The target was a 3'-5' exoribonuclease Rv2179c-like domain-containing protein from Betaproteobacteria.

Target sequence: MVSLLFFDCEFTDLSSSASLISAGFITQSGDSFYAELSDYEEASCNDFVKATVLPLLSSPAISTADFLSALTDWLSSRGEDFMFIADSDWDQMILTKTFVSVGMTIPKNWRFQKAPDNFASGMQRNLFNDEIAAFFLRHRDQKQHHALTDACAIRSAYLRAASGY

Starting nanobody binder, numbered sequentially along the chain: EVQLVESGGGVVQPGGSLRLSCAASGFTFSYFDMSWVRQAPGKGPEWVSSITGDGDRTYYADSVKGRFTISRDNSKNTLYLQMNSLRPEDTALYYCAREGGGLLPGGDKSSQGTLVTVSS

Computed backbone of the complex, before any changes:
Amino acid sequence: MVSLLFFDCEFTDLSSSASLISAGFITQSGDSFYAELSDYEEASCNDFVKATVLPLLSSPAISTADFLSALTDWLSSRGEDFMFIADSDWDQMILTKTFVSVGMTIPKNWRFQKAPDNFASGMQRNLFNDEIAAFFLRHRDQKQHHALTDACAIRSAYLRAASGY
Amino acid sequence: EVQLVESGGGVVQPGGSLRLSCAASGFTFSYFDMSWVRQAPGKGPEWVSSITGDGDRTYYADSVKGRFTISRDNSKNTLYLQMNSLRPEDTALYYCAREGGGLLPGGDKSSQGTLVTVSS
């Protein structure tokens, strides 16, 4: 059985040297995990990230090693095989770099898909994109560019696209 | 279907100007922040500029400040990049991206990009 996990990463810049700022994960059933990391340099953030991502951080930051340990512990009781779903290839790339930065690799039982590209139907892909916008209209107190909020939007959009409504 | 289609690239001499366009379709354009990203031959991607969904705020990489201007026309679902005082180091493939939870990555079908070559 493959468990679905929706996630989003916020990172310092759109560059090969980008590093992880925060990550949010949510299961199909709605259980969530969110962490803010201490190991990035604020000076490495571009001005867009400084204006839109950093002001939304509110949790005590943890080291990269503690983040990866906490994430894997959180997943250990939630399934054995996971399909991680994000809306950008950058999310998988940044998560992978984060593992590598502490001498680790992505577990072999983790698989990744990019939504909505993974849907064969143009209607499903349109439903996904429509729901992303609708999610933020319904949740006006939540801001884009927060990793957990964005993961929740991806979950809502994926489930809507998969159901066809 | 979400599509972003870039245009306006070409070959220009140093000191010249170009205006890039990015036509958006398949989503509510005004809800999303947008960015320009470039990738020089043999290099990784480099963020260039971003603009908020309503167009109120703009952001620029230090390397392009004062020379490039990002703008959008939400009635035409179009993003623009005015590039002035172009330099050889601005030579790159330029593509647009939707920001936030709906960020579309460069280097796939929706980000074929438009090539800008600055050479004497």
């Amino acid at each position: 059985m493959v468990s679905l996990l929706f996630f989003d990463c916020e990172f310092t810049d759109l560059s090969s040297s980008a590093s992880l700022i925060s990550a949010g994960f949510i299961t199909q059933s709605g259980d969530s995990f969110y962490a803010e990391l201490s190991d990035y340099e604020e000076a490495s953030c571009n001005d867009f990230v400084k204006a839109t991502v950093l002001p939304l951080l509110s949790s005590p930051a943890i080291s990269t090693a503690d983040f990866l340990s906490a994430l894997t512990d959180w997943l250990s009781s939630r399934g054995e095989d996971f399909m991680f779903i994000a809306d950008s290839d950058w999310d998988q790339m940044i998560l992978t770099k984060t593992f590598v930065s502490v001498g680790m690799t992505i577990p072999k039982n983790w698989r990744f898909q990019k939504a909505p590209d993974n849907f064969a139907s143009g209607m499903q892909r349109n439903l996904f994109n429509d729901e992303i916008a609708a999610f933020f209209l319904r949740h006006r107190d939540q801001k884009q560019h927060h990793a957990l909020t964005d993961a929740c939007a991806i979950r809502s959009a994926y489930l809507r696209a998969a159901s066809g409504y | 279907e979400v599509q972003l289609v870039e245009s306006g690239g070409g070959v220009v001499q140093p000191g010249g100007s170009l205006r890039l366009s990015c036509a958006a379709s398949g989503f509510t354009f005004s809800y999303f922040d947008m960015s320009w990203v470039r990738q020089a031959p043999g290099k990784g991607p480099e963020w260039v500029s971003s603009i908020t969904g309503d167009g109120d705020r703009t952001y620029y990489a230090d390397s392009v400040k004062g020379r490039f201007t990002i703008s959008r026309d939400n009635s035409k679902n179009t993003l623009y990049l005015q590039m002035n005082s172009l330099r050889p180091e601005d030579t790159a493939l330029y593509y647009c991206a939707r920001e936030g939870g709906g960020l579309l990555p460069g280097g796939d079908k929706s980000s074929q990009g438009t090539l800008v070559t600055v050479s004497s």

All structures and binding changes came from a model's predictions of each variant's interface, not from measurements.

## Mutant 1

Serine in place of Gly106, in the binder's CDR3 loop, was predicted to be harmless but no improvement. Glycine had no stable contact with the target, and serine only grazed the target's Lys114. The binder's Trp47 also picked up packing against target Phe48. The starting design was kept.

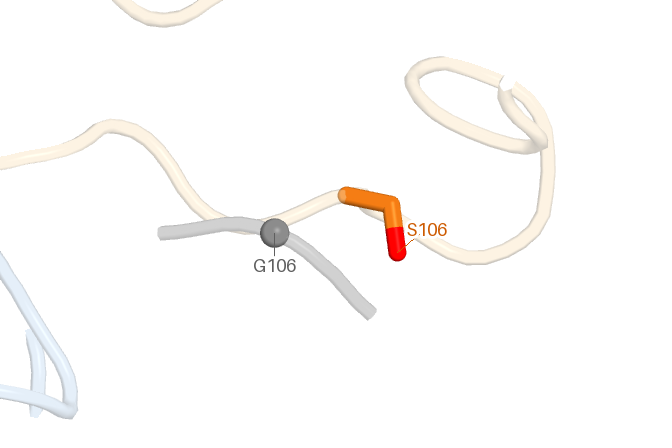
Serine (orange) in place of Gly106 (gray), with the old binder overlaid on the new pose and no target residue (otherwise blue) near enough to draw. These views use one predicted model apiece and draw its polar contacts as dashes; only those that persist from model to model count as bonds in the text.

## Mutant 2

Valine in place of Tyr31, in CDR1, was predicted to be helpful. Like tyrosine, it packed against the target's Ala133 and Leu137, and it added a backbone hydrogen bond to target Gln144. The smaller side chain may have let the loop settle closer while preserving the hydrophobic contact. Elsewhere, the binder's Trp47 gained packing with target Phe48 and lost its backbone hydrogen bond with target Leu14. Val31 was carried forward.

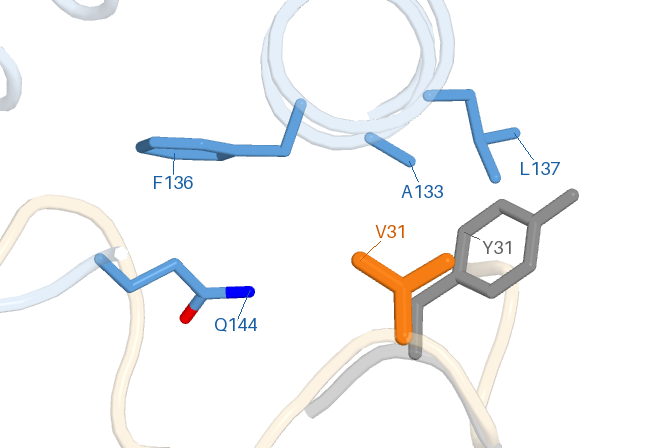
Valine in place of Tyr31, with target residues Ala133, Phe136, Leu137 and Gln144.

## Mutant 3

With leucine in place of Phe32, the next CDR1 residue, the predicted effect was harmful. Phenylalanine had rested against the target's helical Ile132 and Ala133, whereas leucine only brushed Ile132 and Gln144. Hydrophobic character alone was apparently insufficient without the reach and broad face of the ring. Phe32 stayed.

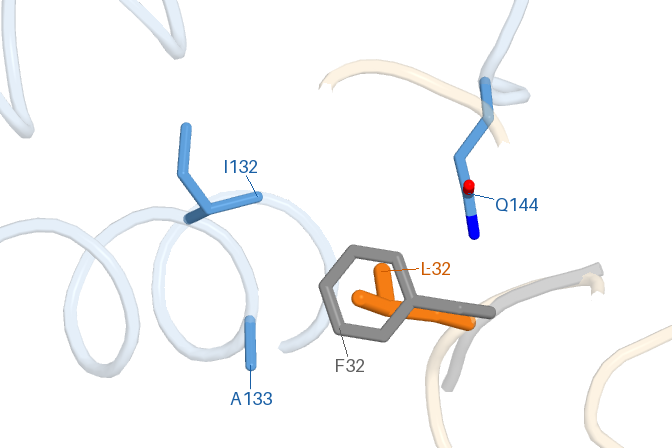
Leucine in place of Phe32, with target residues Ile132, Ala133 and Gln144.

## Mutant 4

Proline in place of Gly102, in CDR3, was predicted to be harmless, leaving the mutant about level with the best design so far. A glancing contact with the target's Asp8 gave way to packing against its Asp87. However, the binder's Val31 and Val37 lost their packing with target Ala133 and Leu14, respectively, which may have offset the gain. Proline was not adopted.

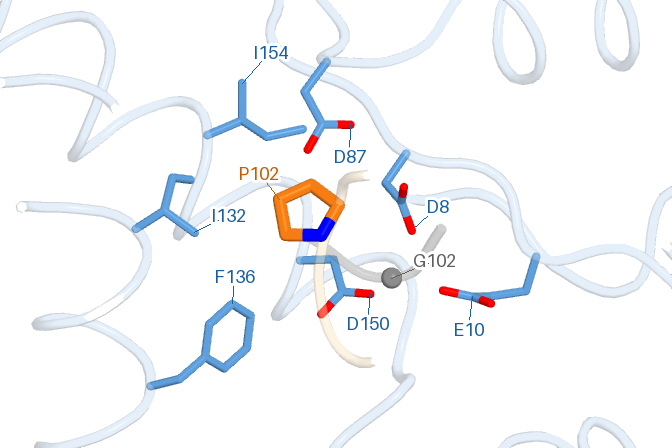
Proline in place of Gly102, with target residues including Asp8, Glu10, Asp87 and Asp150.

## Mutant 5

This mutant combined leucine in place of Phe32 with histidine in place of Gly102, and the pair was predicted to be very harmful. Leu32 again only skimmed the target's Ile132 and Gln144, while His102 packed against target Asp8 and hydrogen-bonded to it. The binder's Asp33 and Glu99 both lost packing with target Phe48, although its Tyr59 gained contact with target Thr52 and its Glu99 with target His145.

The setback exceeded that of Leu32 alone, suggesting an added cost from histidine in this combination, but histidine was never tested by itself. Neither mutation was kept.

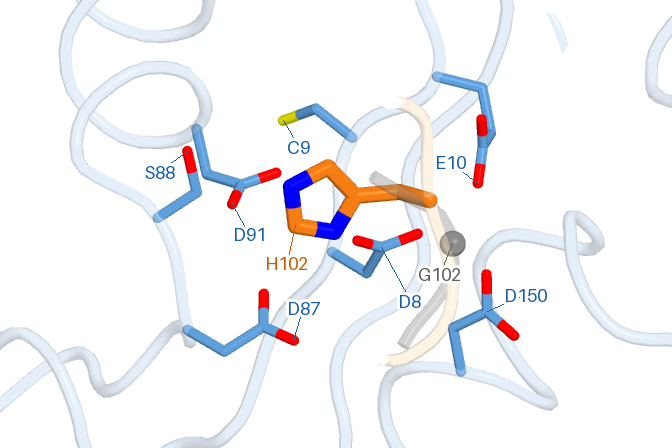
Histidine in place of Gly102, with target residues including Asp8, Glu10, Asp87 and Asp91.

## Mutant 6

Asparagine in place of Asp33, in CDR1, was predicted to be severely harmful. Aspartate had packed against the target's Phe48 and formed a hydrogen bond with its His145. The mutant could not be placed reliably on the target, so no new contacts could be read. Since asparagine has nearly the same shape, the negative charge or the carboxylate's hydrogen-bonding pattern probably mattered.

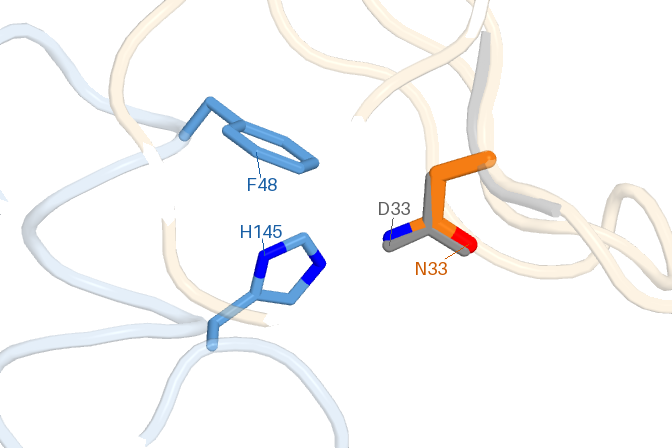
Asparagine in place of Asp33, overlaid on the earlier design's pose, with target residues Phe48 and His145.

## Mutant 7

The prediction for glycine in place of Asp33 was strongly harmful, and no dependable binding arrangement emerged. Glycine removed the side chain that had met the target's Phe48 and His145, and it may also have loosened CDR1.

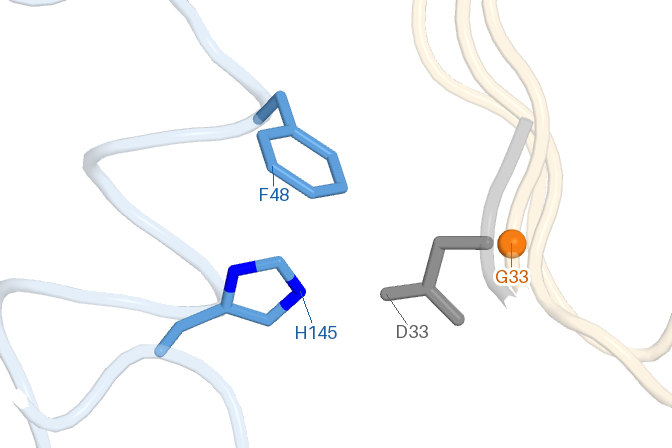
Glycine in place of Asp33, with target residues Phe48 and His145.

## Mutant 8

Glutamine in place of Asp33 was predicted to be very harmful as well. The binder's position on the target became uncertain. A longer neutral amide seemed no more able than asparagine to replace the short acid beside the target's Phe48 and His145. Asp33 was retained.

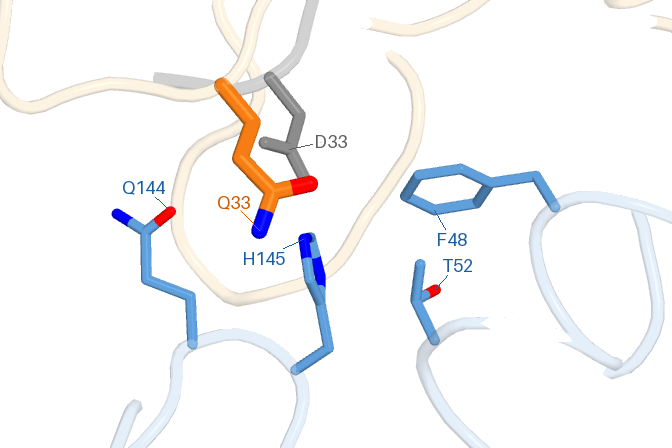
Glutamine in place of Asp33, with target residues Phe48, Thr52, Gln144 and His145.

## Mutant 9

Putting tyrosine in place of Phe32 was predicted to be harmful. The ring still lay against the target's Ile132 but no longer against Ala133, and the binder's neighboring Val31 lost its backbone hydrogen bond to target Gln144. The added hydroxyl may have suited this nonpolar patch poorly and nudged the loop aside. The mutation was dropped.

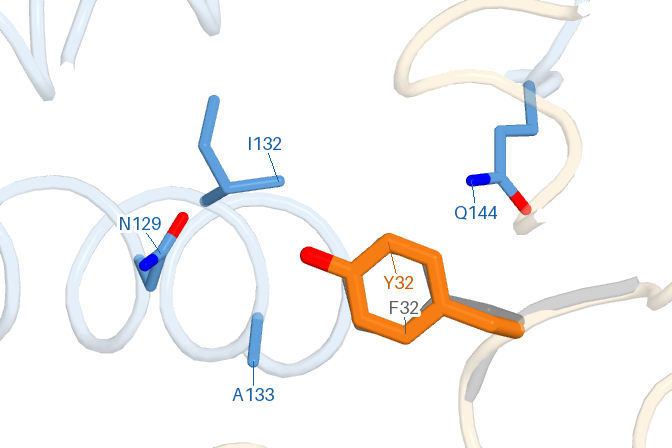
Tyrosine in place of Phe32, with target residues Asn129, Ile132, Ala133 and Gln144.

## Mutant 10

At the far edge of CDR2, serine in place of Tyr59 was predicted to be highly harmful. Tyrosine had spanned Asp47, Phe48 and Ala51 on a target helix, and the mutant yielded no trustworthy model of the complex. Serine was presumably much too small to cover that surface, and it was not kept.

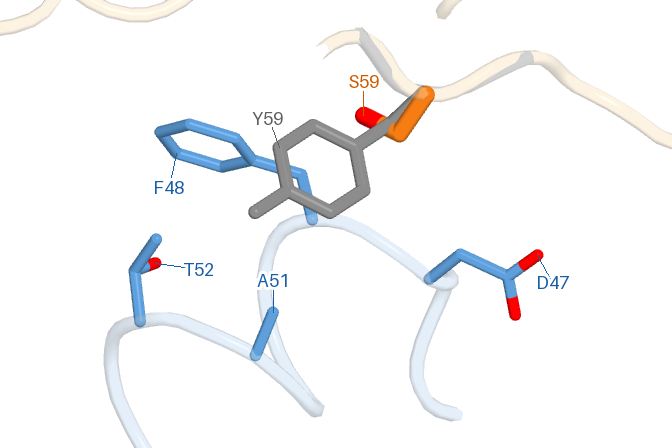
Serine in place of Tyr59, overlaid on the earlier design's pose, with target residues Asp47, Phe48, Ala51 and Thr52.

## Mutant 11

Lysine in place of Gly102 came out as helpful in the prediction. Where glycine had scarcely reached the target's Asp8, lysine packed against both Asp8 and Asp87 and formed salt bridges with them. A long, flexible, positively charged side chain plausibly suited this acidic pocket in a way that proline and the mostly uncharged histidine did not. The best design so far now carried Val31 and Lys102.

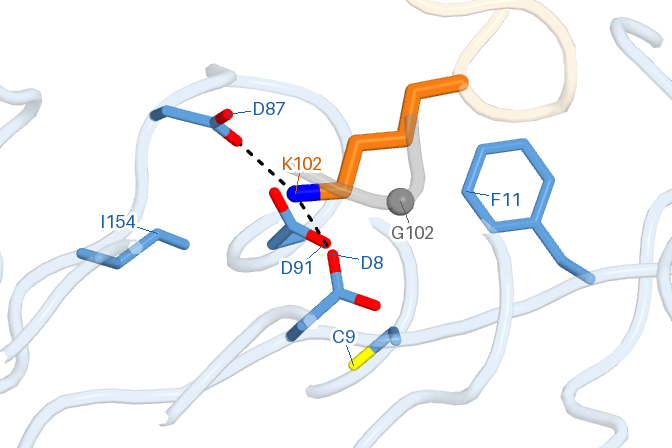
Lysine in place of Gly102, with the old binder overlaid on the new pose and target residues including Asp8, Asp87 and Asp91.

## Mutant 12

Back in CDR1, phenylalanine in place of Val31 was predicted to be harmful. The ring kept contact with the target's Leu137 and reached its Phe136, but the packing with Ala133 and the backbone hydrogen bond to Gln144 disappeared. The original tyrosine had lacked that bond too, supporting the idea that a bulky ring here kept the loop from settling. Val31 remained.

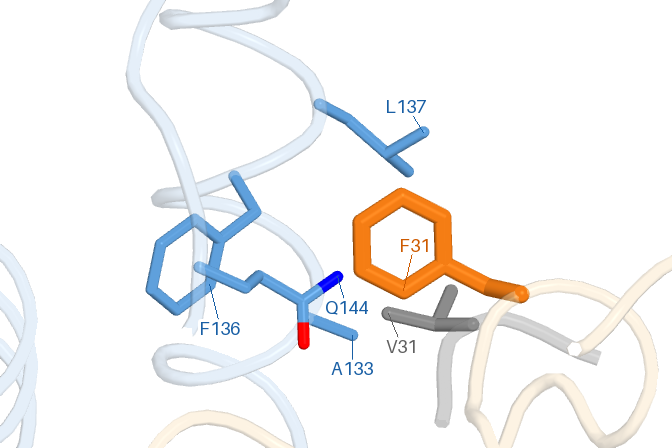
Phenylalanine in place of Val31, with target residues Ala133, Phe136, Leu137 and Gln144.

## Mutant 13

A harmful effect was predicted for glutamine in place of Gly100, in CDR3. Glycine's faint contact with the target's His145 was exchanged for equally faint ones with Asp87, Phe136 and Asp150. The binder's Glu99 gained packing with target His145, and its Asp108 formed a salt bridge with target Lys114. These contacts did not explain the decline. Gly100 was kept.

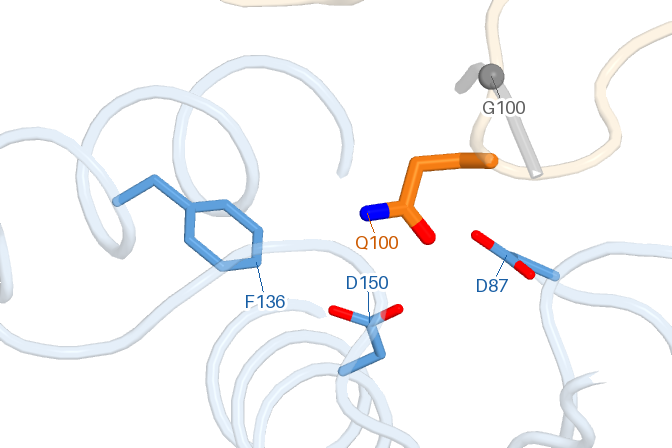
Glutamine in place of Gly100, with the old binder overlaid on the new pose and target residues Asp87, Phe136 and Asp150.

## Mutant 14

Proline in place of Gly101 was predicted to be severely harmful. This CDR3 glycine had made a backbone hydrogen bond to the target's His145, and the mutant found no convincing placement. Proline lacks a backbone amide hydrogen and restricts backbone angles, so it may have broken that bond or distorted the loop. The mutation was set aside.

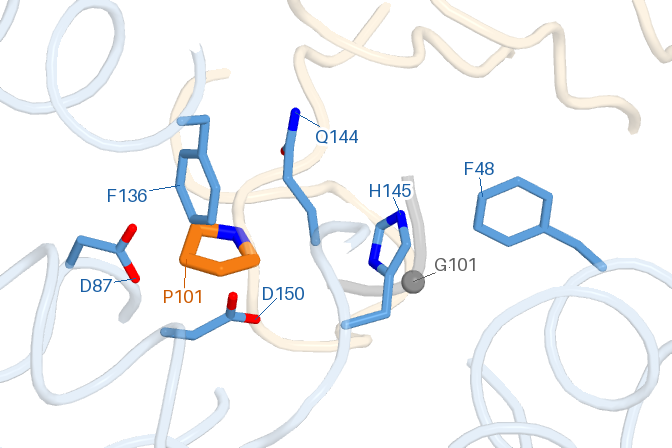
Proline in place of Gly101, overlaid on the earlier design's pose, with target residues including Phe48, Gln144 and His145.

## Mutant 15

Serine in place of Gly53, in CDR2, and aspartate in place of Leu103, in CDR3, were together predicted to be helpful. Position 53 had no lasting target contact before or after. Leu103 had none either, while Asp103 lightly touched the target's Trp90 and Lys114. An acid near that lysine might have been favorable, but such sparse contacts explained little, and neither mutation was tested alone. Both joined Val31 and Lys102 in the best design so far.

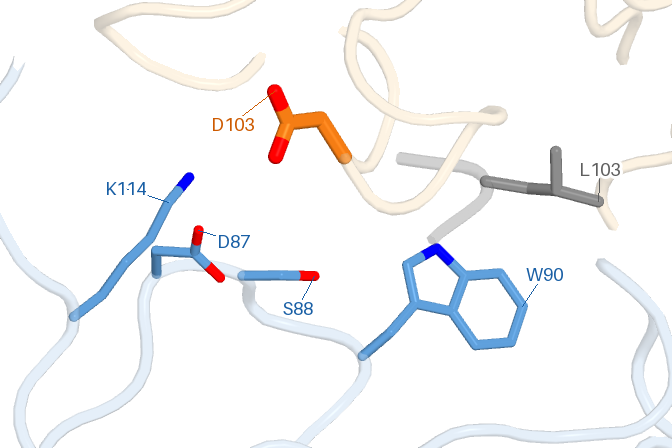
Aspartate in place of Leu103, with the old binder overlaid on the new pose and target residues Asp87, Ser88, Trp90 and Lys114.

## Mutant 16

With lysine in place of Tyr59, the predicted effect was very harmful, and the complex was too uncertain to assign contacts. Lysine could in principle have paired with the target's Asp47, but its slender, charged side chain was probably a poor substitute for a ring lying across Asp47, Phe48 and Ala51. Tyrosine stayed.

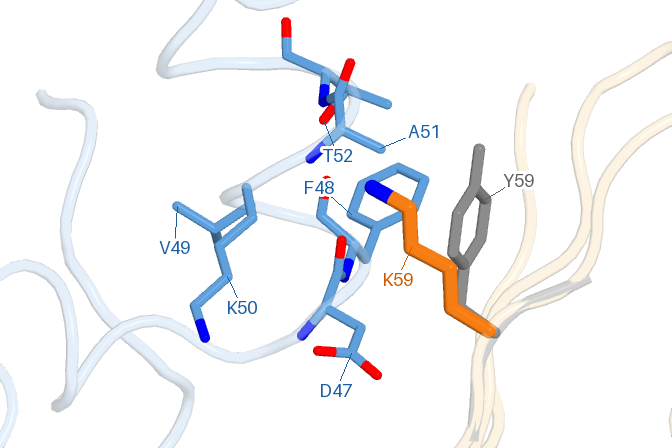
Lysine in place of Tyr59, overlaid on the earlier design's pose, with target residues including Asp47, Phe48, Lys50 and Ala51.

## Mutant 17

Methionine in place of Tyr59 was predicted to be strongly harmful. It still packed against the target's Asp47 and Phe48 but lost Ala51. New contacts elsewhere did not compensate: the binder's Trp47 met target Asp47, its Arg57 met target Ala51, and its Glu99 hydrogen-bonded to target His145. Taken with serine and lysine, this suggested that the helix favored tyrosine's broad, rigid ring. Methionine was not adopted.

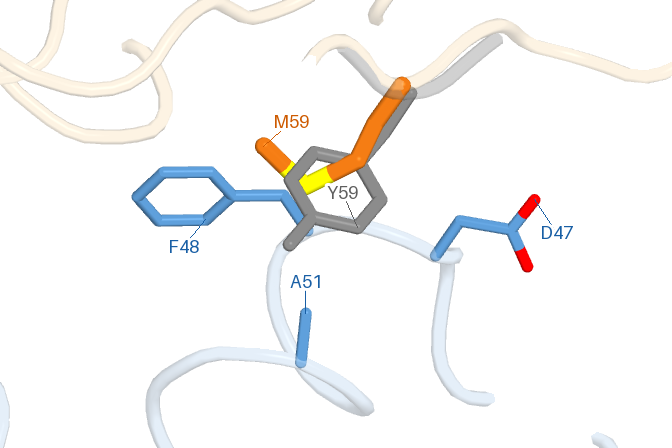
Methionine in place of Tyr59, with target residues Asp47, Phe48 and Ala51.

## The resulting design

Mutant 15 was the best overall, with predicted binding far better than that of the start. It carried valine in place of Tyr31, serine in place of Gly53, lysine in place of Gly102 and aspartate in place of Leu103.

Final sequence: EVQLVESGGGVVQPGGSLRLSCAASGFTFSVFDMSWVRQAPGKGPEWVSSITSDGDRTYYADSVKGRFTISRDNSKNTLYLQMNSLRPEDTALYYCAREGGKDLPGGDKSSQGTLVTVSS

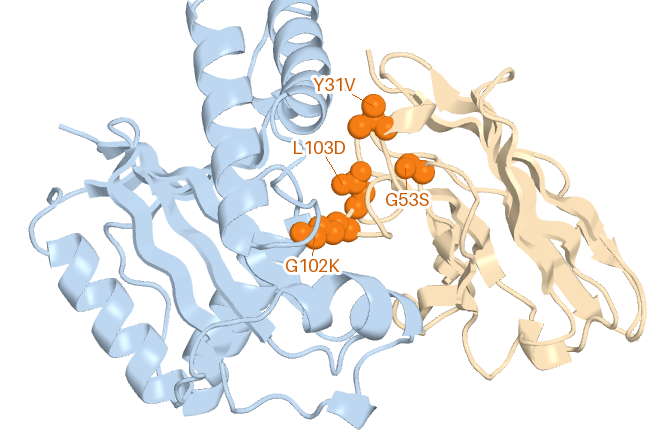
The whole final complex, with the target pale blue, the binder pale orange and the side chains that differ from the start as orange spheres.

The interface was modelled with confidence, although some earlier contacts had shifted. The binder's Val31 retained only its packing with target Ala133. Lys102 now packed against target Ser88 and made a backbone hydrogen bond to it, without the earlier salt bridges, while binder Leu104 lay against the target's Asp89, Trp90 and Met93.

## What the predictions favored

The predictions favored a binder that surrounded the target's Phe48, here with Asp33, Trp47, Ser50 and Tyr59. A short acid at binder position 33, hydrogen-bonded to target His145, and tyrosine at 59 appeared especially important, since every replacement tried was predicted to be very harmful. Against the target's Ile132 and Ala133, the preference was for compact, hydrophobic valine at 31 and phenylalanine at 32.

In CDR3, the predictions favored glycines at 100 and 101 and a long, positive side chain at 102, near the target's acidic pocket. Ser53 and Asp103 were supported only as a pair. Other modelled contacts went untested, including salt bridges from binder Glu1 and Lys65 to target Arg125 and Asp47, respectively.

The changes to avoid, on these predictions, were bulky rings at 31, leucine or tyrosine at 32, loss of the acid at 33, small or flexible side chains at 59, glutamine at 100 and proline at 101.